# Fitting a nanobody to a Streptomyces acyl carrier protein

The starting design is a 123-residue nanobody that sits against the helices of a Streptomyces acyl carrier protein, mainly through CDR2.

Target sequence: MTAYDTLKKIFVDDLKVPDDLIAPDATLKDIEFDSLALVELTVILERDLGVEIHEDELKELATLGDMARLVDERVAQAHA

Starting design: DVQLVESGGGLVQPGGSLRLSCAASGFTSDNYVLSWFRQAPGKEREFIGAIYRRVGLIYYADSEKGRFTISRDNSKNTLYLQMNSLRPEDTAVYYCAARILTGRRSRETPIYWGQGTLVTVSS

Residues are numbered sequentially along each chain, not by an antibody scheme. The binder's Tyr52, Val55, Leu57 and Tyr59 cover a target patch that includes Thr6, Leu49, Val75 and His79, while its Arg54 pairs with target Asp48. All structures and outcomes here are computed, and none is measured.

## I111D

Problem: Binder Ile111, in CDR3, has no lasting contact with the target. What does aspartate do here?

Solution: The mutation is predicted to be beneficial and joins the baseline. Asp111 makes no lasting contact either, so the contacts do not explain the gain.

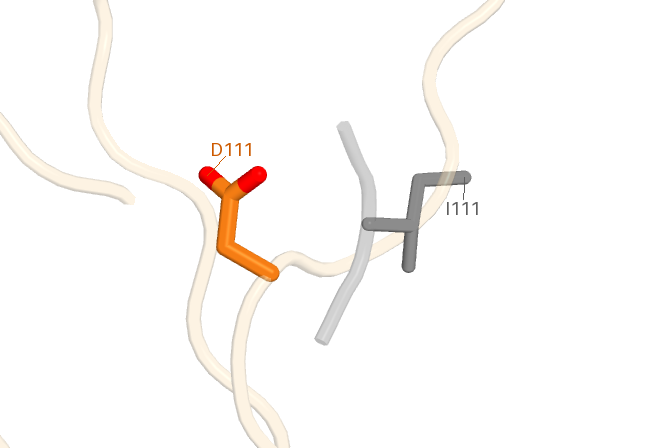
I111D, with the old side chain gray and the new one orange; target residues, blue in the close-ups, are too distant to appear here. In every panel, a dashed line is a polar contact in that particular model; some don't hold up in repeat predictions, and the text doesn't count them.

## E108Y

Problem: Binder Glu108, in CDR3, only grazes target Ala78. How does tyrosine compare?

Solution: The design ranks worse and is set aside. Tyr108 rests against target Ala78 and His79, so added contact alone does not ensure a better prediction.

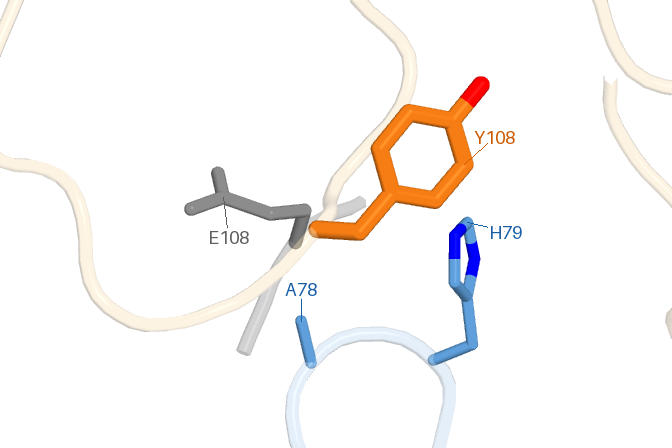
E108Y beside target Ala78 and His79.

## I58Y

Problem: Binder Ile58, in CDR2, shares a backbone hydrogen bond with target Met1. What follows from a change to tyrosine?

Solution: A weaker binder is expected, and Ile58 stays. The backbone bond survives, but binder Leu57 loses target Val75, perhaps because the larger neighbour shifts the loop.

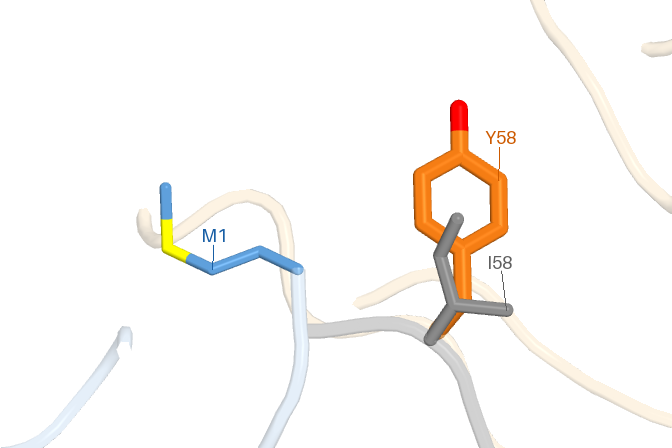
I58Y beside target Met1.

## I58F/E108L

Problem: Binder Ile58 bonds to the backbone of target Met1, and Glu108 brushes target Ala78. What if they become phenylalanine and leucine?

Solution: The pair is predicted to be strongly deleterious and is dropped. Phe58 keeps the bond, and Leu108 lies against target Ala78 and His79. These contacts do not explain the loss, and neither mutation can be blamed alone.

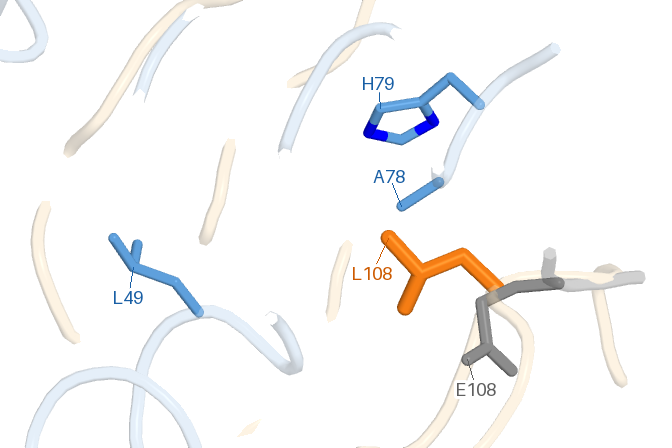
E108L with target Leu49, Ala78 and His79.

## Y52L/S106P

Problem: Binder Tyr52 contacts target Leu49 and Val75 and hydrogen-bonds to His79, while binder Ser106 skims Ala78. How do leucine and proline fare?

Solution: By the model, this design is far less likely to bind, so the baseline stands. It cannot be placed reliably on the target. Losing the tyrosine's contacts or stiffening CDR3 with proline could each be responsible.

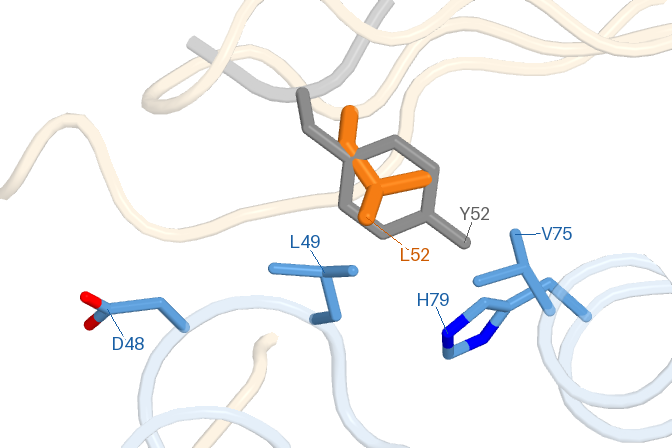
Y52L with target Asp48, Leu49, Val75 and His79.

## I58L/S106R

Problem: Binder Ile58 holds target Met1 through its backbone, and Ser106 hardly reaches target Ala78. What do leucine and arginine change?

Solution: Together they are predicted to be neutral, and they are not kept. Leu58 retains the bond, Arg106 finds no stable partner, and binder Glu108 settles against target Ala78.

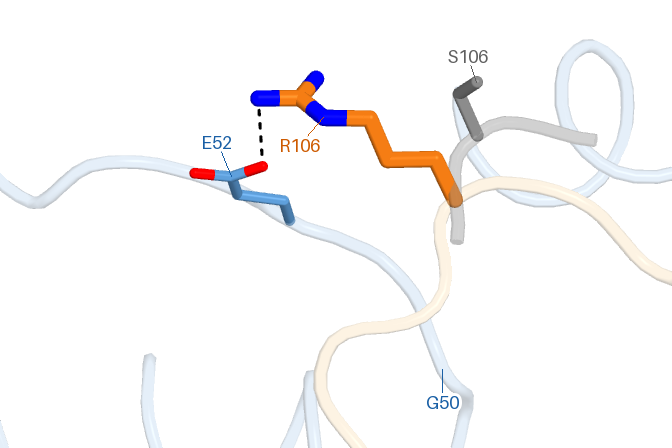
S106R near target Gly50 and Glu52.

## R104Y

Problem: Binder Arg104, in CDR3, lightly touches target Glu46 and Gly50. What happens with tyrosine?

Solution: The design ranks about the same, and Arg104 remains. Tyr104 meets target Glu46, Val51 and Glu52. Its packing may merely offset the loss of a positive charge near two acidic residues.

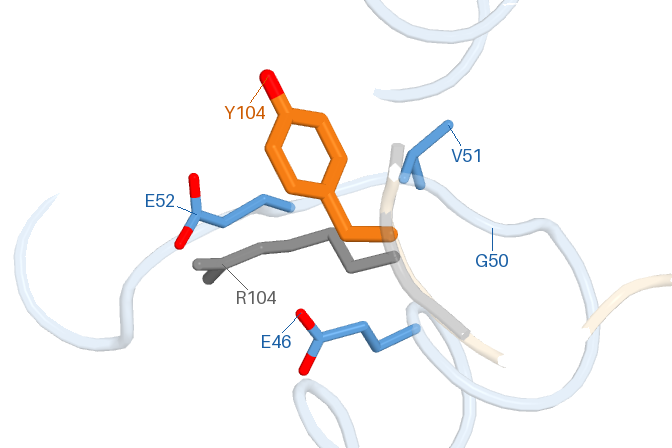
R104Y with target Glu46, Gly50, Val51 and Glu52.

## L57Y

Problem: In the baseline, binder Leu57 nestles among target Thr2, Ala3, Leu49 and Val75. How does tyrosine fare in its place?

Solution: This mutation is predicted to be advantageous and enters the baseline. Tyr57 keeps those contacts, reaches target Thr6 and hydrogen-bonds to Asp72, while binder Gly56 gains a backbone bond to target Met1. The ring probably fills the largely nonpolar patch more completely while presenting its hydroxyl to the acidic rim.

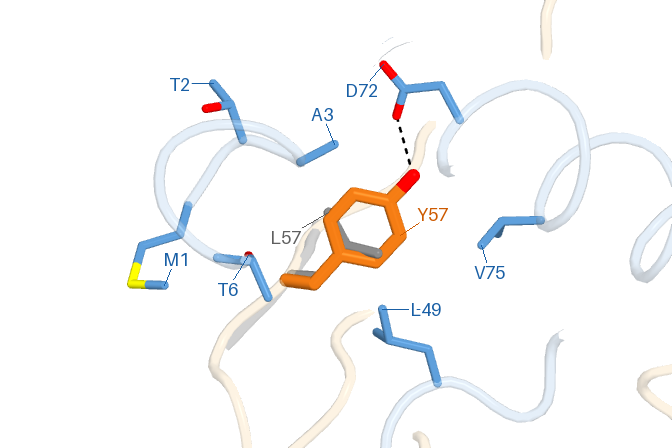
L57Y among target Thr2, Ala3, Thr6, Leu49, Asp72 and Val75.

## R54F

Problem: Binder Arg54 forms a salt bridge with target Asp48 but lies near the positive Arg47. What does uncharged phenylalanine do?

Solution: The design is expected to be a much weaker binder and is discarded. Phe54 leans on Asp48 without a salt bridge, and binder Val55 loses target Leu49. The charge pair apparently outweighs any repulsion from Arg47.

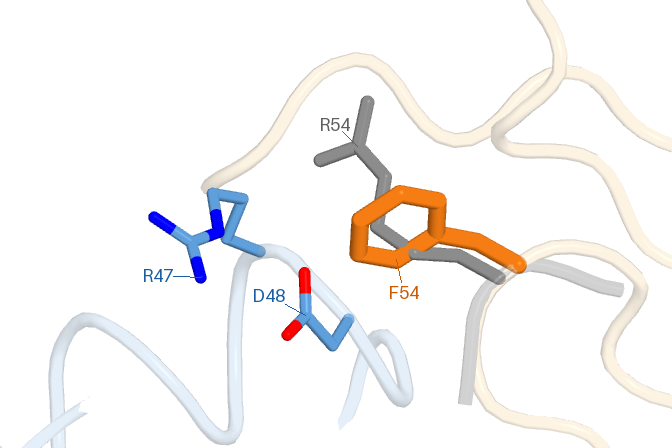
R54F beside target Arg47 and Asp48.

## R99E/E108Y

Problem: Binder Arg99 has no persistent target contact, while Glu108 now touches target Ala78 and His79 and shares a backbone bond with Ala78. What comes of glutamate at 99 and tyrosine at 108?

Solution: The design ranks better and becomes the baseline. Glu99 has no steady partner on the target, and Tyr108 keeps the backbone bond and the His79 contact. Elsewhere in CDR3, Leu101 meets target Leu49, Arg104 meets target Glu52, and Arg105 bonds to the backbone of Leu49, suggesting a better-seated loop. E108Y alone ranks worse on an earlier baseline, so the gain could depend on Glu99, on the presence of Tyr57, or on the combination.

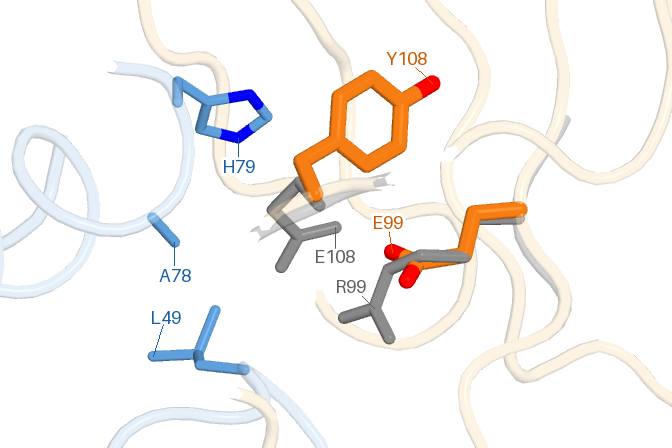
R99E/E108Y with target Leu49, Ala78 and His79.

## Y57I

Problem: Binder Tyr57 spans target Thr2, Ala3, Thr6, Leu49 and Val75 and bonds to Asp72. What is the effect of isoleucine?

Solution: It is predicted to be severely damaging, and Tyr57 stays. No dependable binding arrangement emerges. Since leucine can occupy this site, isoleucine's branching close to the backbone may fit poorly, on top of the lost ring and hydroxyl.

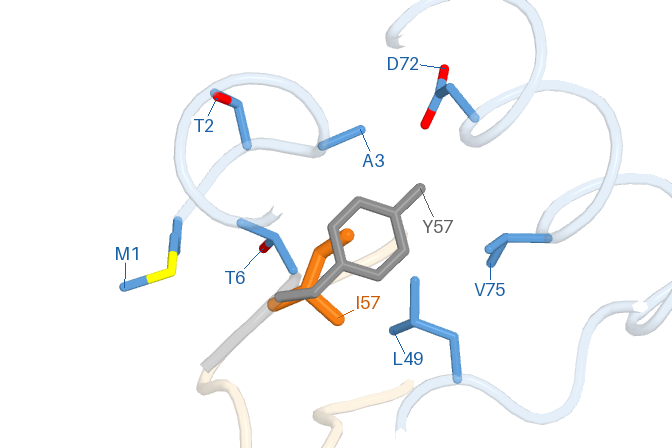
Y57I with target Thr6, Leu49, Asp72 and Val75.

## G103T

Problem: Binder Gly103 just brushes target Glu46 and Gly50. What if it becomes threonine?

Solution: The model finds binding less likely, so glycine is retained. Thr103 makes no stable contact, and binder Arg105 loses its bonds to the backbone of target Leu49 and Gly50. Glycine may allow a loop shape that threonine resists.

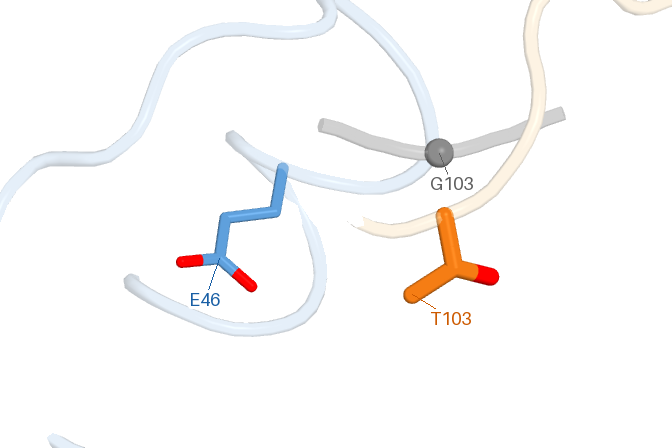
G103T near target Glu46.

## R54E

Problem: Binder Arg54 pairs with target Asp48, close to target Arg47. What does reversing its charge do?

Solution: The design ranks far worse and is not kept. Glu54 scarcely reaches Asp48, which probably repels it. As with phenylalanine, the salt bridge is gone.

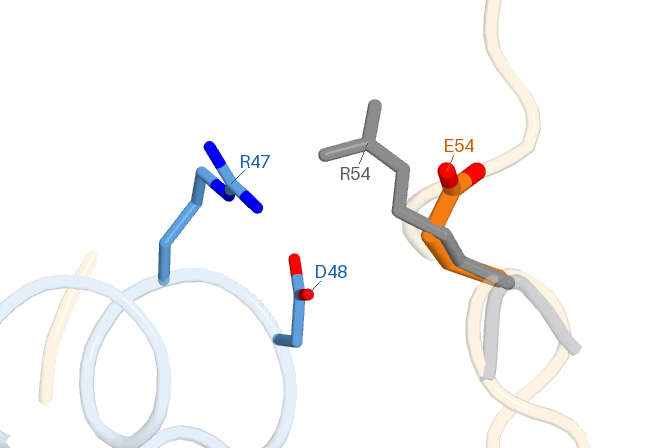
R54E beside target Arg47 and Asp48.

## Y57L/R104Y

Problem: Binder Tyr57 covers the target's Leu49 patch and bonds to Asp72, while Arg104 now contacts target Glu46 and forms a salt bridge with Glu52. How do leucine and tyrosine compare?

Solution: The pair is predicted to be deleterious, leaving the baseline unchanged. Leu57 keeps the packing without the hydrogen bond, and Tyr104 lies on target Val51 and Glu52 without the salt bridge. Either missing interaction could contribute.

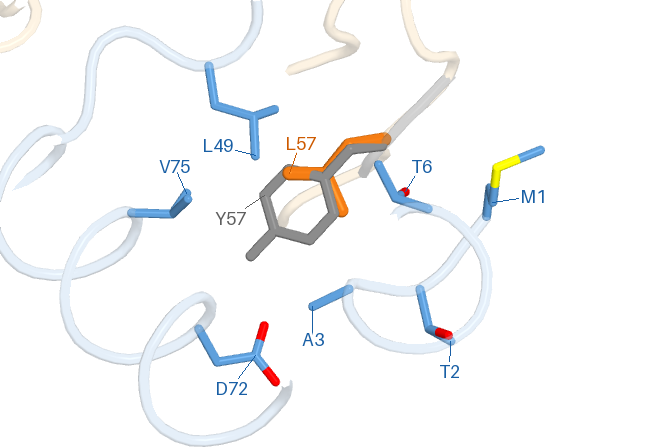
Y57L with target Thr6, Leu49, Asp72 and Val75.

## Y59S

Problem: Binder Tyr59 lies across target Val75, Ala76 and His79. What happens with serine?

Solution: This design is expected to be a weaker binder, so Tyr59 remains. Ser59 only grazes Val75 and Ala76, and the CDR3 contacts rearrange. Serine is probably too small to cover this face of the helix.

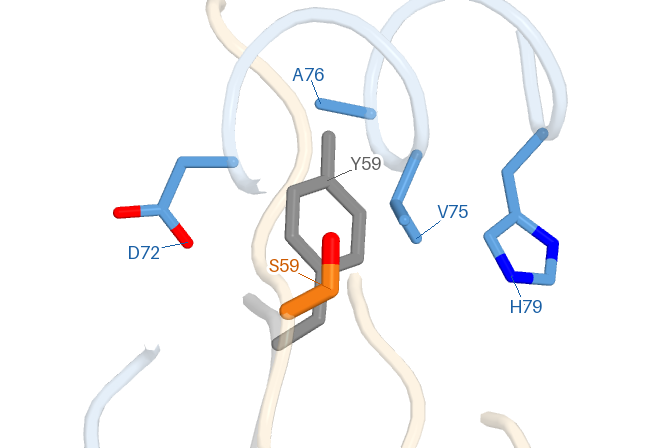
Y59S with target Asp72, Val75, Ala76 and His79.

## Y52F

Problem: Binder Tyr52 rests on target Leu49 and Val75 and hydrogen-bonds to His79. What does removing its hydroxyl do?

Solution: Binding becomes far less likely, by the model, and the mutation is dropped. Phe52 keeps only Leu49, and binder Leu101 and Arg104 lose packing contacts. The bond to His79 probably positions the ring, which would also fit the result of the design containing Leu52.

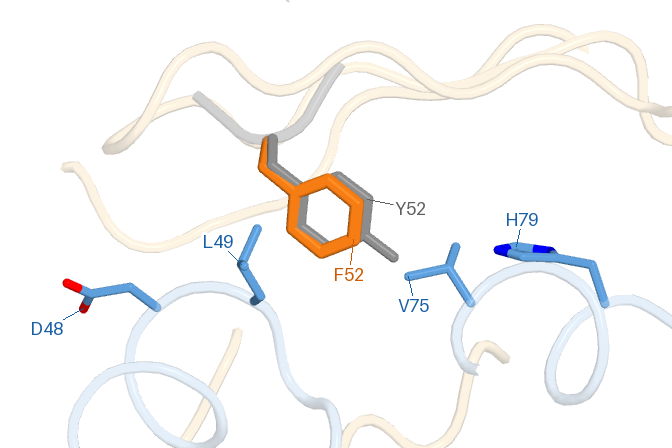
Y52F with target Asp48, Leu49, Val75 and His79.

## Y57N

Problem: Binder Tyr57 combines packing around target Leu49 and Val75 with a bond to Asp72. How does asparagine fare?

Solution: The change is predicted to be highly damaging, and the baseline holds. The model finds no trustworthy placement. A short polar side chain presumably cannot cover the nonpolar surface that tyrosine and leucine reach.

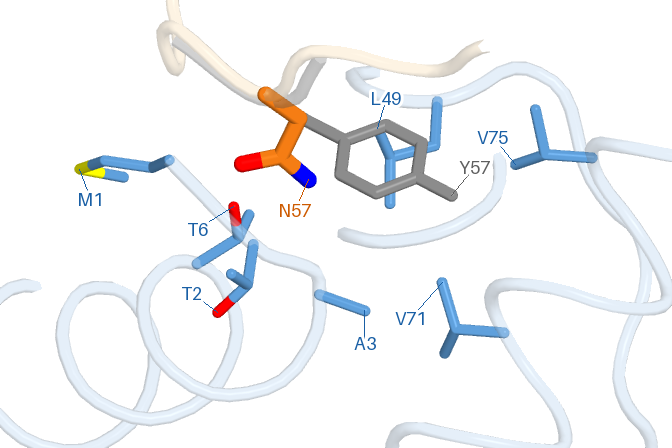
Y57N overlaid on the baseline's pose, with target Thr6, Leu49, Val71 and Val75.

## Y57L/Y108E

Problem: Binder Tyr57 fills the patch beside target Asp72, and Tyr108 touches target His79 and bonds to the backbone of Ala78. What if both return to their starting residues?

Solution: The design ranks worse and is set aside. Leu57 lacks the Thr6 contact and the Asp72 bond, Glu108 has no lasting contact, and binder Gly56 loses its bond to target Met1. This agrees with a preference for Tyr57, though it does not isolate position 108.

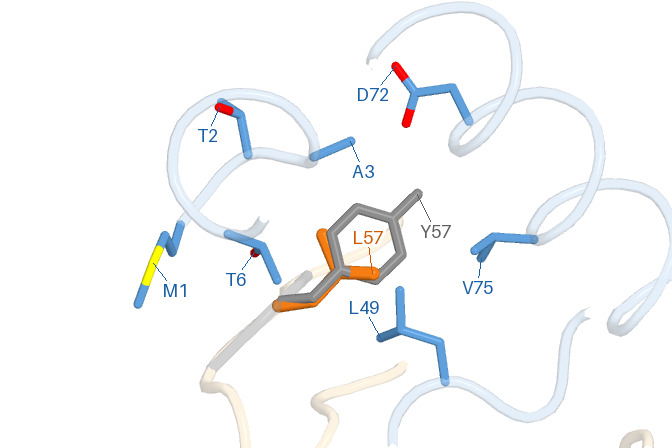
Y57L among target Met1, Thr6, Leu49, Asp72 and Val75.

## The final design: L57Y/R99E/E108Y/I111D

The best design carries L57Y/R99E/E108Y/I111D. It ranks far better than the start, and its interface is predicted with confidence.

Final sequence: DVQLVESGGGLVQPGGSLRLSCAASGFTSDNYVLSWFRQAPGKEREFIGAIYRRVGYIYYADSEKGRFTISRDNSKNTLYLQMNSLRPEDTAVYYCAAEILTGRRSRYTPDYWGQGTLVTVSS

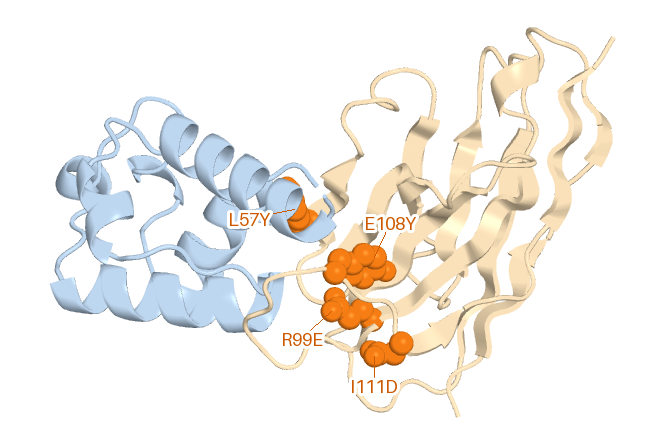
The whole final complex, with the target pale blue, the binder pale orange and the side chains that differ from the start as orange spheres.

## What this target wants

The predictions favor three tyrosines in CDR2 around target Leu49 and Val75: Tyr52 bonding to target His79, Tyr57 bonding to target Asp72, and Tyr59 covering the last helix. Beside them, they favor a positive Arg54 facing target Asp48.

In CDR3, they favor a flexible Gly103, with Arg104 and Arg105 lying along the target's stretch from Glu46 to Glu52. Binder Asp111, and Glu99 together with Tyr108, are also favored, although neither acidic residue steadily touches the target.

The predictions argue against removing the hydroxyl at binder position 52, shrinking 57 or 59, losing the positive charge at 54, or placing an aromatic ring at 58. Extra packing at the edge of the interface is not, by itself, a reliable route to stronger predicted binding.